Client: The target is a DUF951 domain-containing protein from the Terrabacteria group.

Target sequence: MRTVQVHLDDRVEMRKPHPCGGRTWRIVRVGADIGMVCETCGRRVLIPRDVFNKRVKRVLPSQDETATGGVS

Starting minibinder: SNNVSLREMDRMFRRLVRRLLRRGLSRDEAVRRADRRFKRRYGRRQPETWDSLYMMATFATDDVIEELRRERGEPPENQ

Predicted structure:
Amino acid sequence: MRTVQVHLDDRVEMRKPHPCGGRTWRIVRVGADIGMVCETCGRRVLIPRDVFNKRVKRVLPSQDETATGGVS
Amino acid sequence: SNNVSLREMDRMFRRLVRRLLRRGLSRDEAVRRADRRFKRRYGRRQPETWDSLYMMATFATDDVIEELRRERGEPPENQ
Repeated sequence: MRTVQVHLDDRVEMRKPHPCGGRTWRIVRVGADIGMVCETCGRRVLIPRDVFNKRVKRVLPSQDETATGGVS
Repeated sequence: SNNVSLREMDRMFRRLVRRLLRRGLSRDEAVRRADRRFKRRYGRRQPETWDSLYMMATFATDDVIEELRRERGEPPENQ
């Protein structure tokens, strides 16, 4: 069984795009199910953790693009 | 709540789409029919799953297609 560790606000790339064409998602729920929001269309999707682990391609770097108050 | 779990829905999706694909439906037809059936059955009972059902149908259908290709000795679609 493949396990991918994720945390709230992580960004992930999925192996196949959302039907809207979006490829990246923000994690908004972590537990037995994974909740994620498509960064292109904003839809919130819940999937079982097993399904998520199989379908996630990678967890994206979250360094300075999400730094609180550091943009300006 | 005591609603049907997403893991159990995944199993149900896989069972349905396998039947549809064996009947000759295309990938897109199997996905659309499975999504519509589950929205009708669970959309009011478990409204929080509504936006997830299409993607779950897609994942289940892709898995079953690969299982059926493997049963026929064909290479994976994506390699």

Consultant: All structures and effects on binding here are computed predictions, not measurements.

Client: How would you characterise the impact of the binder substitutions L6A+F38M+F59Y on the bound state?

Consultant: It is predicted to be greatly destabilised, so the starting design remains the reference, our best so far. There, L6 in the first helix rests against target D33, L46, I47 and P48, while F59 in the third meets target I47, V51 and R55. Binder F38 has no steady contact. The variant has no reliable placement, and no single substitution can be blamed.

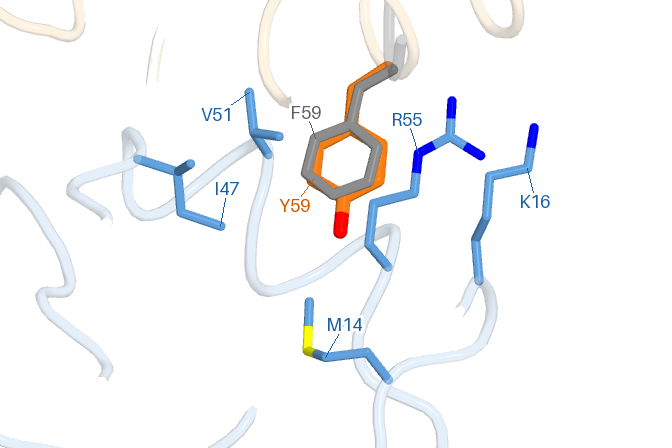
F59Y near target I47, V51 and R55, with the old side chain gray, the new one orange and target residues blue. Here and below, any dashes link polar atoms that lie close in one sampled model; the text counts only contacts that most of the models share.

Client: True or false: the L6A+E8D variant would outperform the reference in binding the target.

Consultant: False, it is predicted to underperform badly, again without a dependable pose. Binder E8 has no regular partner on the target, so suspicion falls on L6A: a methyl group offers much less surface to target L46, I47 and P48 than leucine does. An effect of E8D on the helix remains possible.

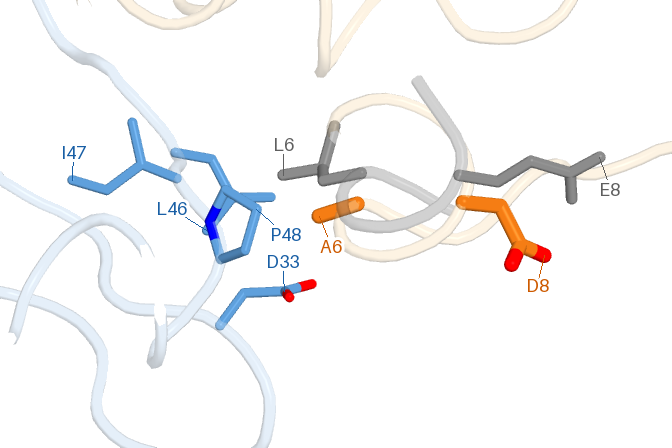
L6A+E8D, shown with target D33, L46, I47 and P48.

Client: Would R7Y+M55Y+F59Q bind less well than the reference?

Consultant: Yes, far less well in the prediction. In the reference, R7 forms a salt bridge with target D50, and M55 lies against target H18, W25 and V45. A rigid tyrosine may fit poorly where flexible methionine sits, and glutamine removes the aromatic surface at binder position 59. With the variant's placement uncertain, these are only inferences.

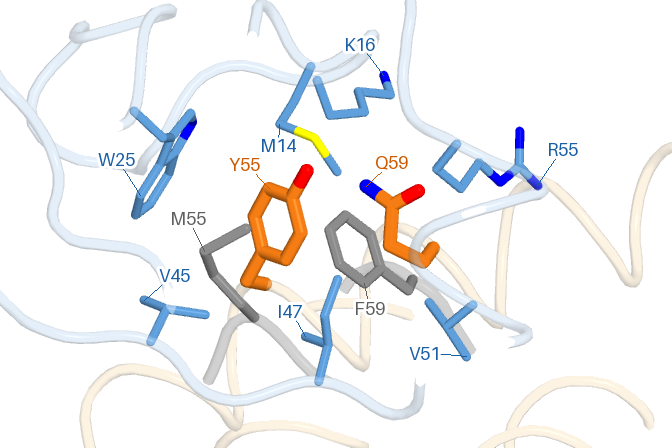
M55Y+F59Q, shown with target W25, V45, I47, V51 and R55.

Client: For R7S+D10N+T58D, indicate the direction of any change in binding.

Consultant: Upward: predicted binding improves greatly, and this becomes the reference. In the third helix, T58 has no steady contact, whereas D58 forms a salt bridge with target K16. In the first, S7 gives up arginine's bridge to target D50 and just grazes P48, while N10 trades aspartate's packing against target V51 for light contact with P48 and V51. The new charge pair is an appealing explanation, but this step does not isolate it.

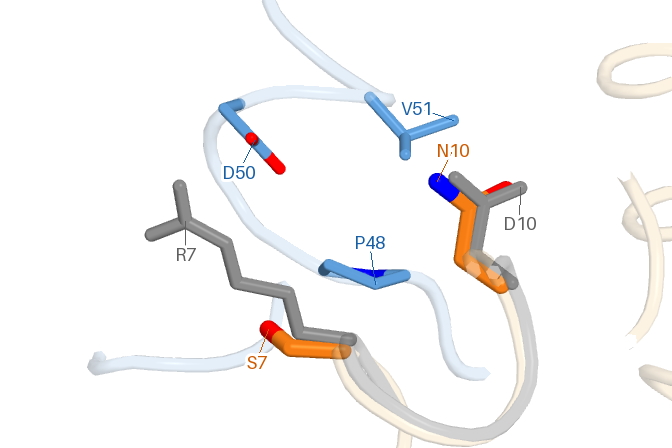
R7S+D10N beside target P48, D50 and V51.

Client: What impact does R27N+M55L have on the bound state?

Consultant: It is strongly destabilised in the model, with no trustworthy pose. Binder R27, in the second helix, sits near the similarly charged target K16, so removing its charge looks harmless. Branched leucine, though still hydrophobic, may fail to reproduce methionine's reach across target H18, W25 and V45. Either substitution could be responsible.

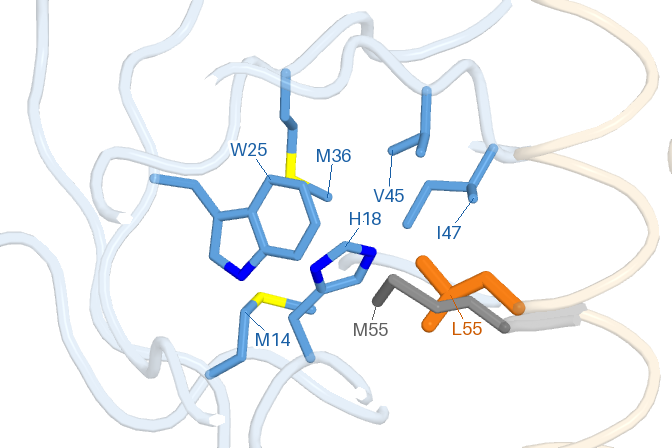
M55L among target H18, W25, M36 and V45.

Client: True or false: D51Q+S52V would outperform the reference.

Consultant: False, it is expected to fall far short. In the reference's third helix, D51 forms a salt bridge with target R43, and S52 lies against target V45 and L46, hydrogen bonding to the L46 backbone. Glutamine lacks the charge, and valine adds bulk while removing the hydroxyl. Either change might explain why no convincing complex emerges.

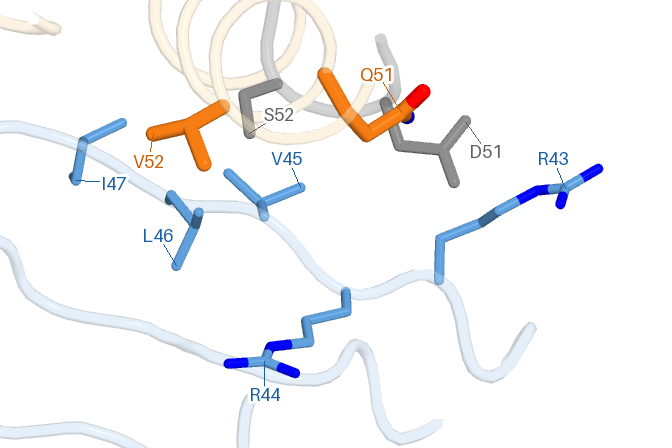
D51Q+S52V laid onto the earlier design's pose, beside target R43, V45 and L46.

Client: Would L6M+R27G+D58A bind less well than the reference?

Consultant: Yes, predicted binding is much weaker. Binder A58 only brushes target K16, losing the salt bridge, and M6 keeps target D33, L46 and P48 but loses I47. Glycine removes the like charge near target K16, though it may also loosen the second helix. Binder N10 gains packing against target V51, which does not rescue the combination.

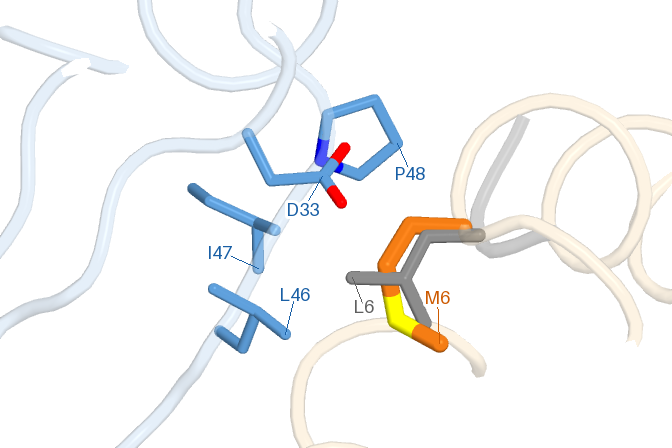
L6M against target D33, L46, I47 and P48.

Client: In which direction does binding move with D51L+M55I+F59Y?

Consultant: Sharply downward, by prediction. Binder L51 touches target R43 and V45 but cannot form the salt bridge. Binder I55 keeps target V45 while losing H18 and W25, consistent with methionine's length mattering. The tyrosine retains phenylalanine's contacts and adds target K16, so the other two substitutions are likelier causes.

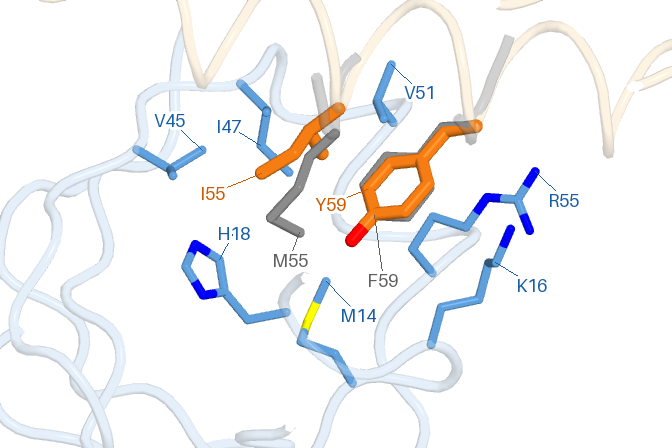
M55I+F59Y with target K16, H18, V45, V51 and R55.

Client: How would you characterise the bound state after N10V+E48Y+D62Y?

Consultant: As heavily destabilised in the prediction, which leaves the binder's position unresolved. In the reference, N10 and E48 touch the target only lightly, the latter at target L46, whereas D62 joins D58 in pairing with target K16. Losing that carboxylate is a plausible cost, although the other substitutions may contribute.

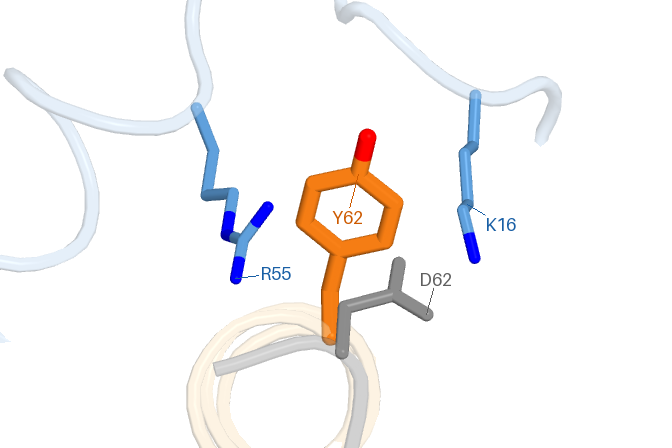
D62Y laid onto the earlier design's pose, near target K16 and R55.

Client: True or false: L6H+S7T+D51Y would bind better than the reference.

Consultant: False, it is computed to do far worse. Histidine puts a polar ring where leucine meets the largely nonpolar target L46, I47 and P48, and tyrosine removes the charge facing target R43. Threonine adds a branch near target P48. The first two look more disruptive, but there is no reliable pose to confirm that.

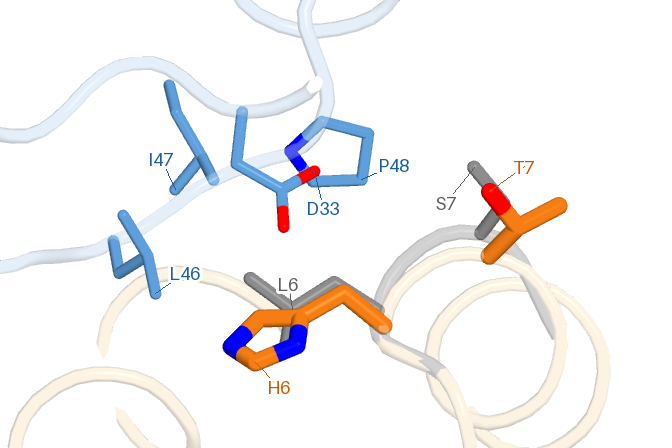
L6H+S7T beside target D33, L46, I47 and P48.

Client: Would R27P+F59Y+D63E bind less well than the reference?

Consultant: Yes, much less well, as modelled. Binder D63 bridges to target K54 and R55, whereas the longer E63 pairs only with R55. The tyrosine keeps the existing contacts and adds target I47. Proline removes the charge near target K16 but constrains the second helix's backbone, so the cost could lie in the fold as well as the lost bridge.

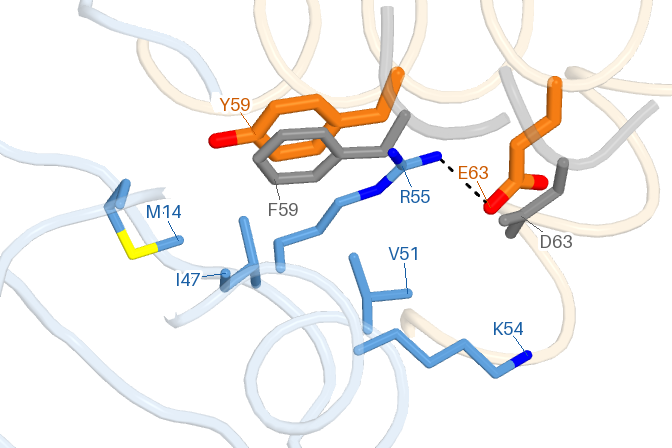
F59Y+D63E with target I47, V51, K54 and R55.

Client: For L6W+D51Q+D58E, which way does binding go?

Consultant: Steeply downward in the prediction, with no settled placement. Tryptophan may be too bulky for leucine's spot against target L46, I47 and P48, and glutamine again removes the charge paired with target R43. Glutamate keeps the charge that suits target K16 on a longer arm; its own effect cannot be separated.

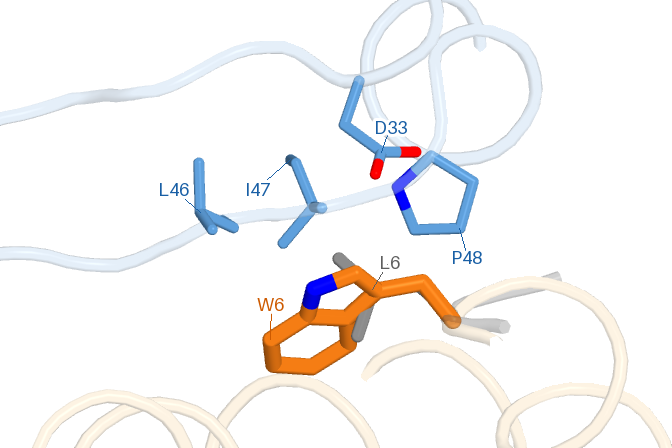
L6W beside target D33, L46, I47 and P48.

Client: What does L6Y+M55I+F59A do to the bound state?

Consultant: It is predicted to destabilise it severely, and the pose shifts. Binder Y6 retains only target L46 and P48, I55 exchanges target H18 and W25 for I47, and A59 keeps target V51 but loses R55. Binder D58 gains a bridge to target R55 as D63 loses its own, and S52 stops packing against target L46. Reshaping these hydrophobic side chains together probably changes how the helices sit.

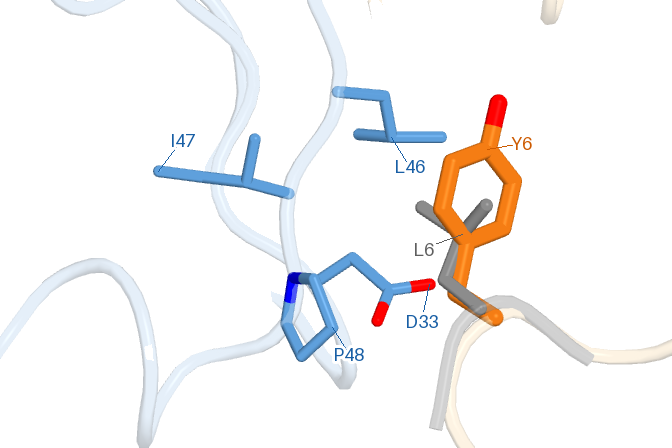
L6Y shown with target D33, L46, I47 and P48.

Client: True or false: S7L+R27D would outperform the reference.

Consultant: False, its predicted binding is far poorer, and its placement is uncertain. Binder S7 only grazes target P48, and an acid replacing R27 near target K16 looks attractive on charge alone. The contacts do not explain this result.

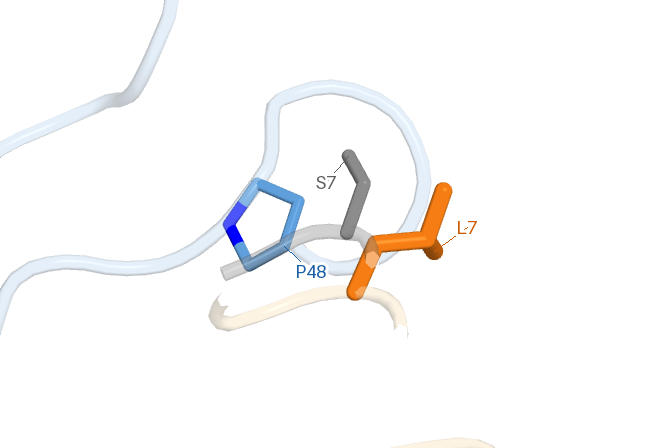
S7L beside target P48.

Client: Would A30V+F59Y bind less well than the reference?

Consultant: No, it is predicted to bind better, and it becomes the reference. Like phenylalanine, Y59 lies against target V51 and R55, with a backbone hydrogen bond to R55. Neither alanine nor valine at position 30, in the binder's second helix, steadily touches the target, so the contacts leave the gain unexplained. Tyrosine is evidently acceptable here, which suggests that the earlier steps containing F59Y suffer from its companions.

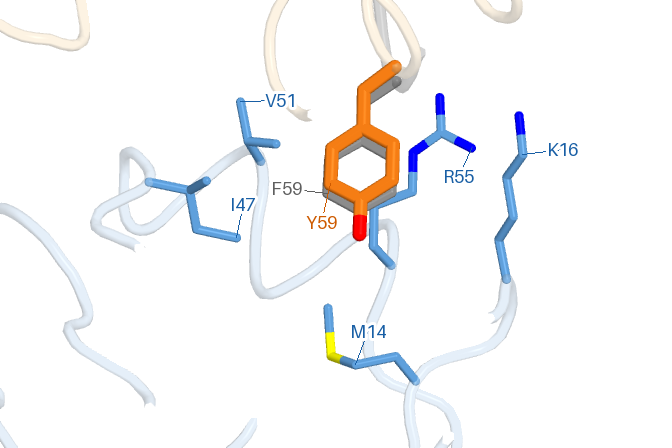
F59Y among target M14, K16, I47, V51 and R55.

Client: For E48Y+D51N, indicate the direction of any change in binding.

Consultant: Downward: modelled binding deteriorates greatly. Where E48 merely brushes target L46, Y48 covers target R44, V45 and L46 and hydrogen bonds to R44. Binder N51 stays against target R43 and hydrogen bonds to the R44 backbone, but the salt bridge is gone. That charge pair may be worth more than the added contacts.

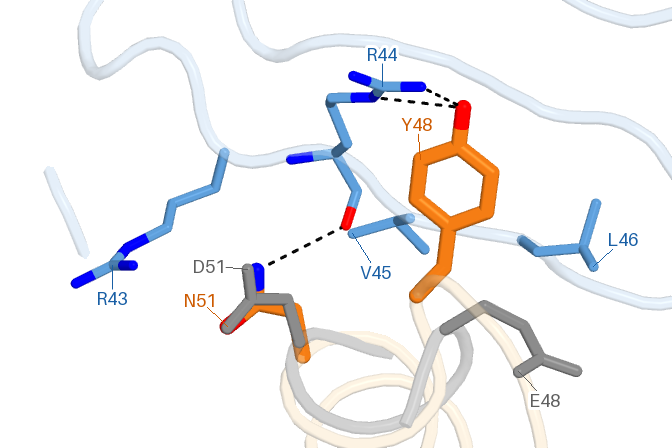
E48Y+D51N along target R43, R44, V45 and L46.

Client: How does N10I+S52M+Y59E affect the bound state?

Consultant: It is expected to be far less stable, and no clear pose emerges. Methionine may crowd the spot where small S52 hydrogen bonds to the target L46 backbone. Glutamate could in principle attract target R55, but it sacrifices the ring lying against that residue and V51. The part played by isoleucine, at a lightly contacting position, is unclear.

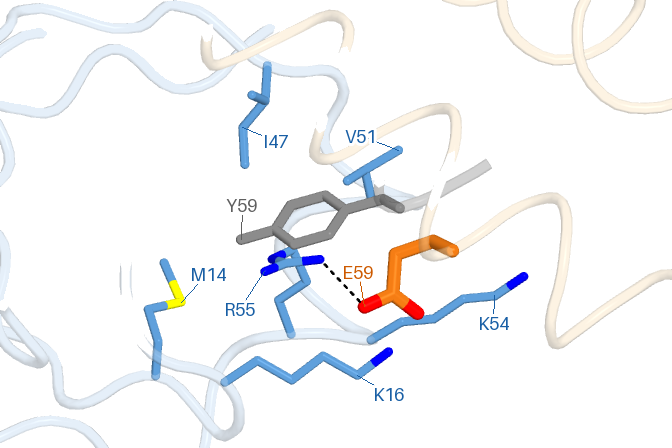
Y59E near target K16, V51, K54 and R55.

Client: True or false: L6A+Y42F+D51G would outperform the reference.

Consultant: False, it is predicted to trail by a wide margin. Binder A6 still meets target D33, I47 and P48, adding a backbone hydrogen bond to D33, but loses L46. Glycine forfeits the salt bridge, only skims target R43, R44 and V45, and may weaken the helix. Binder position 42 has no steady contact either way. Elsewhere, binder S52 gains target V45, while M56 loses target P48.

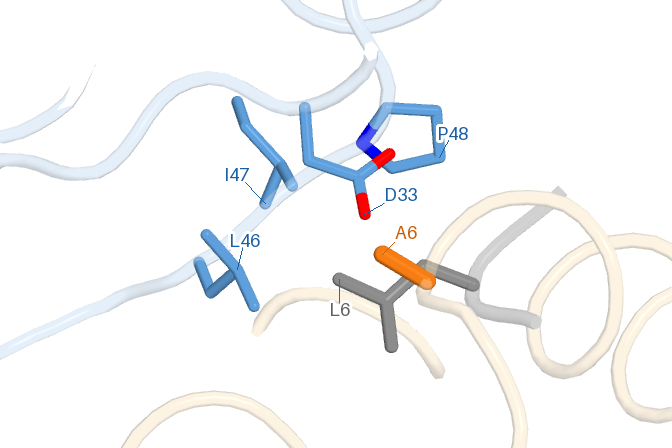
L6A against target D33, L46, I47 and P48.

Client: Which design is best overall?

Consultant: The one carrying R7S+D10N+T58D and A30V+F59Y, which is predicted to bind far better than the start.

Final design: SNNVSLSEMNRMFRRLVRRLLRRGLSRDEVVRRADRRFKRRYGRRQPETWDSLYMMADYATDDVIEELRRERGEPPENQ

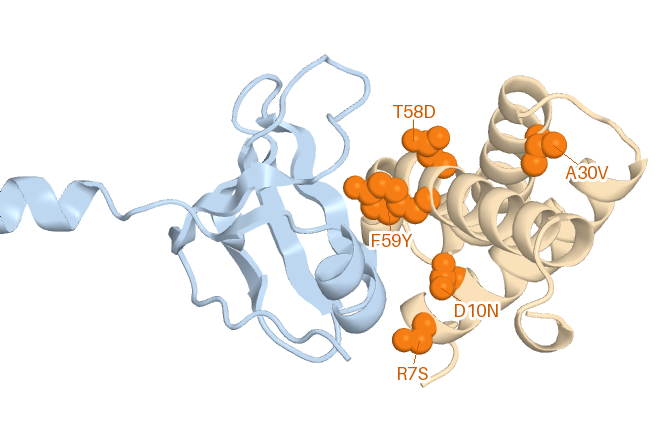
The whole final complex, with the target pale blue, the binder pale orange and side chains that differ from the start as orange spheres.

Client: What does this target want from a binder?

Consultant: The predictions favor closely fitted hydrophobic side chains flanked by acids, although every step combines substitutions, so individual preferences are inferred. In the first helix, that means leucine at position 6, against target D33, L46, I47 and P48. The third helix carries most of the interface. It favors a small hydrogen-bonding serine at 52 for the target L46 backbone, flexible methionine at 55 for target H18, W25 and V45, and tyrosine or phenylalanine at 59 for target V51 and R55. Binder Y54 and M56 cover target P19 and P48, respectively, with alternatives untested.

The favored acids are binder D51 for target R43, D58 and D62 for target K16, and D63 for target R55. The predictions argue against neutralising the acids at 51, 58 and 62, replacing L6 or M55, enlarging S52 or removing the ring at 59. Even conservative swaps and added contacts deserve caution when they cost an existing salt bridge on the third helix.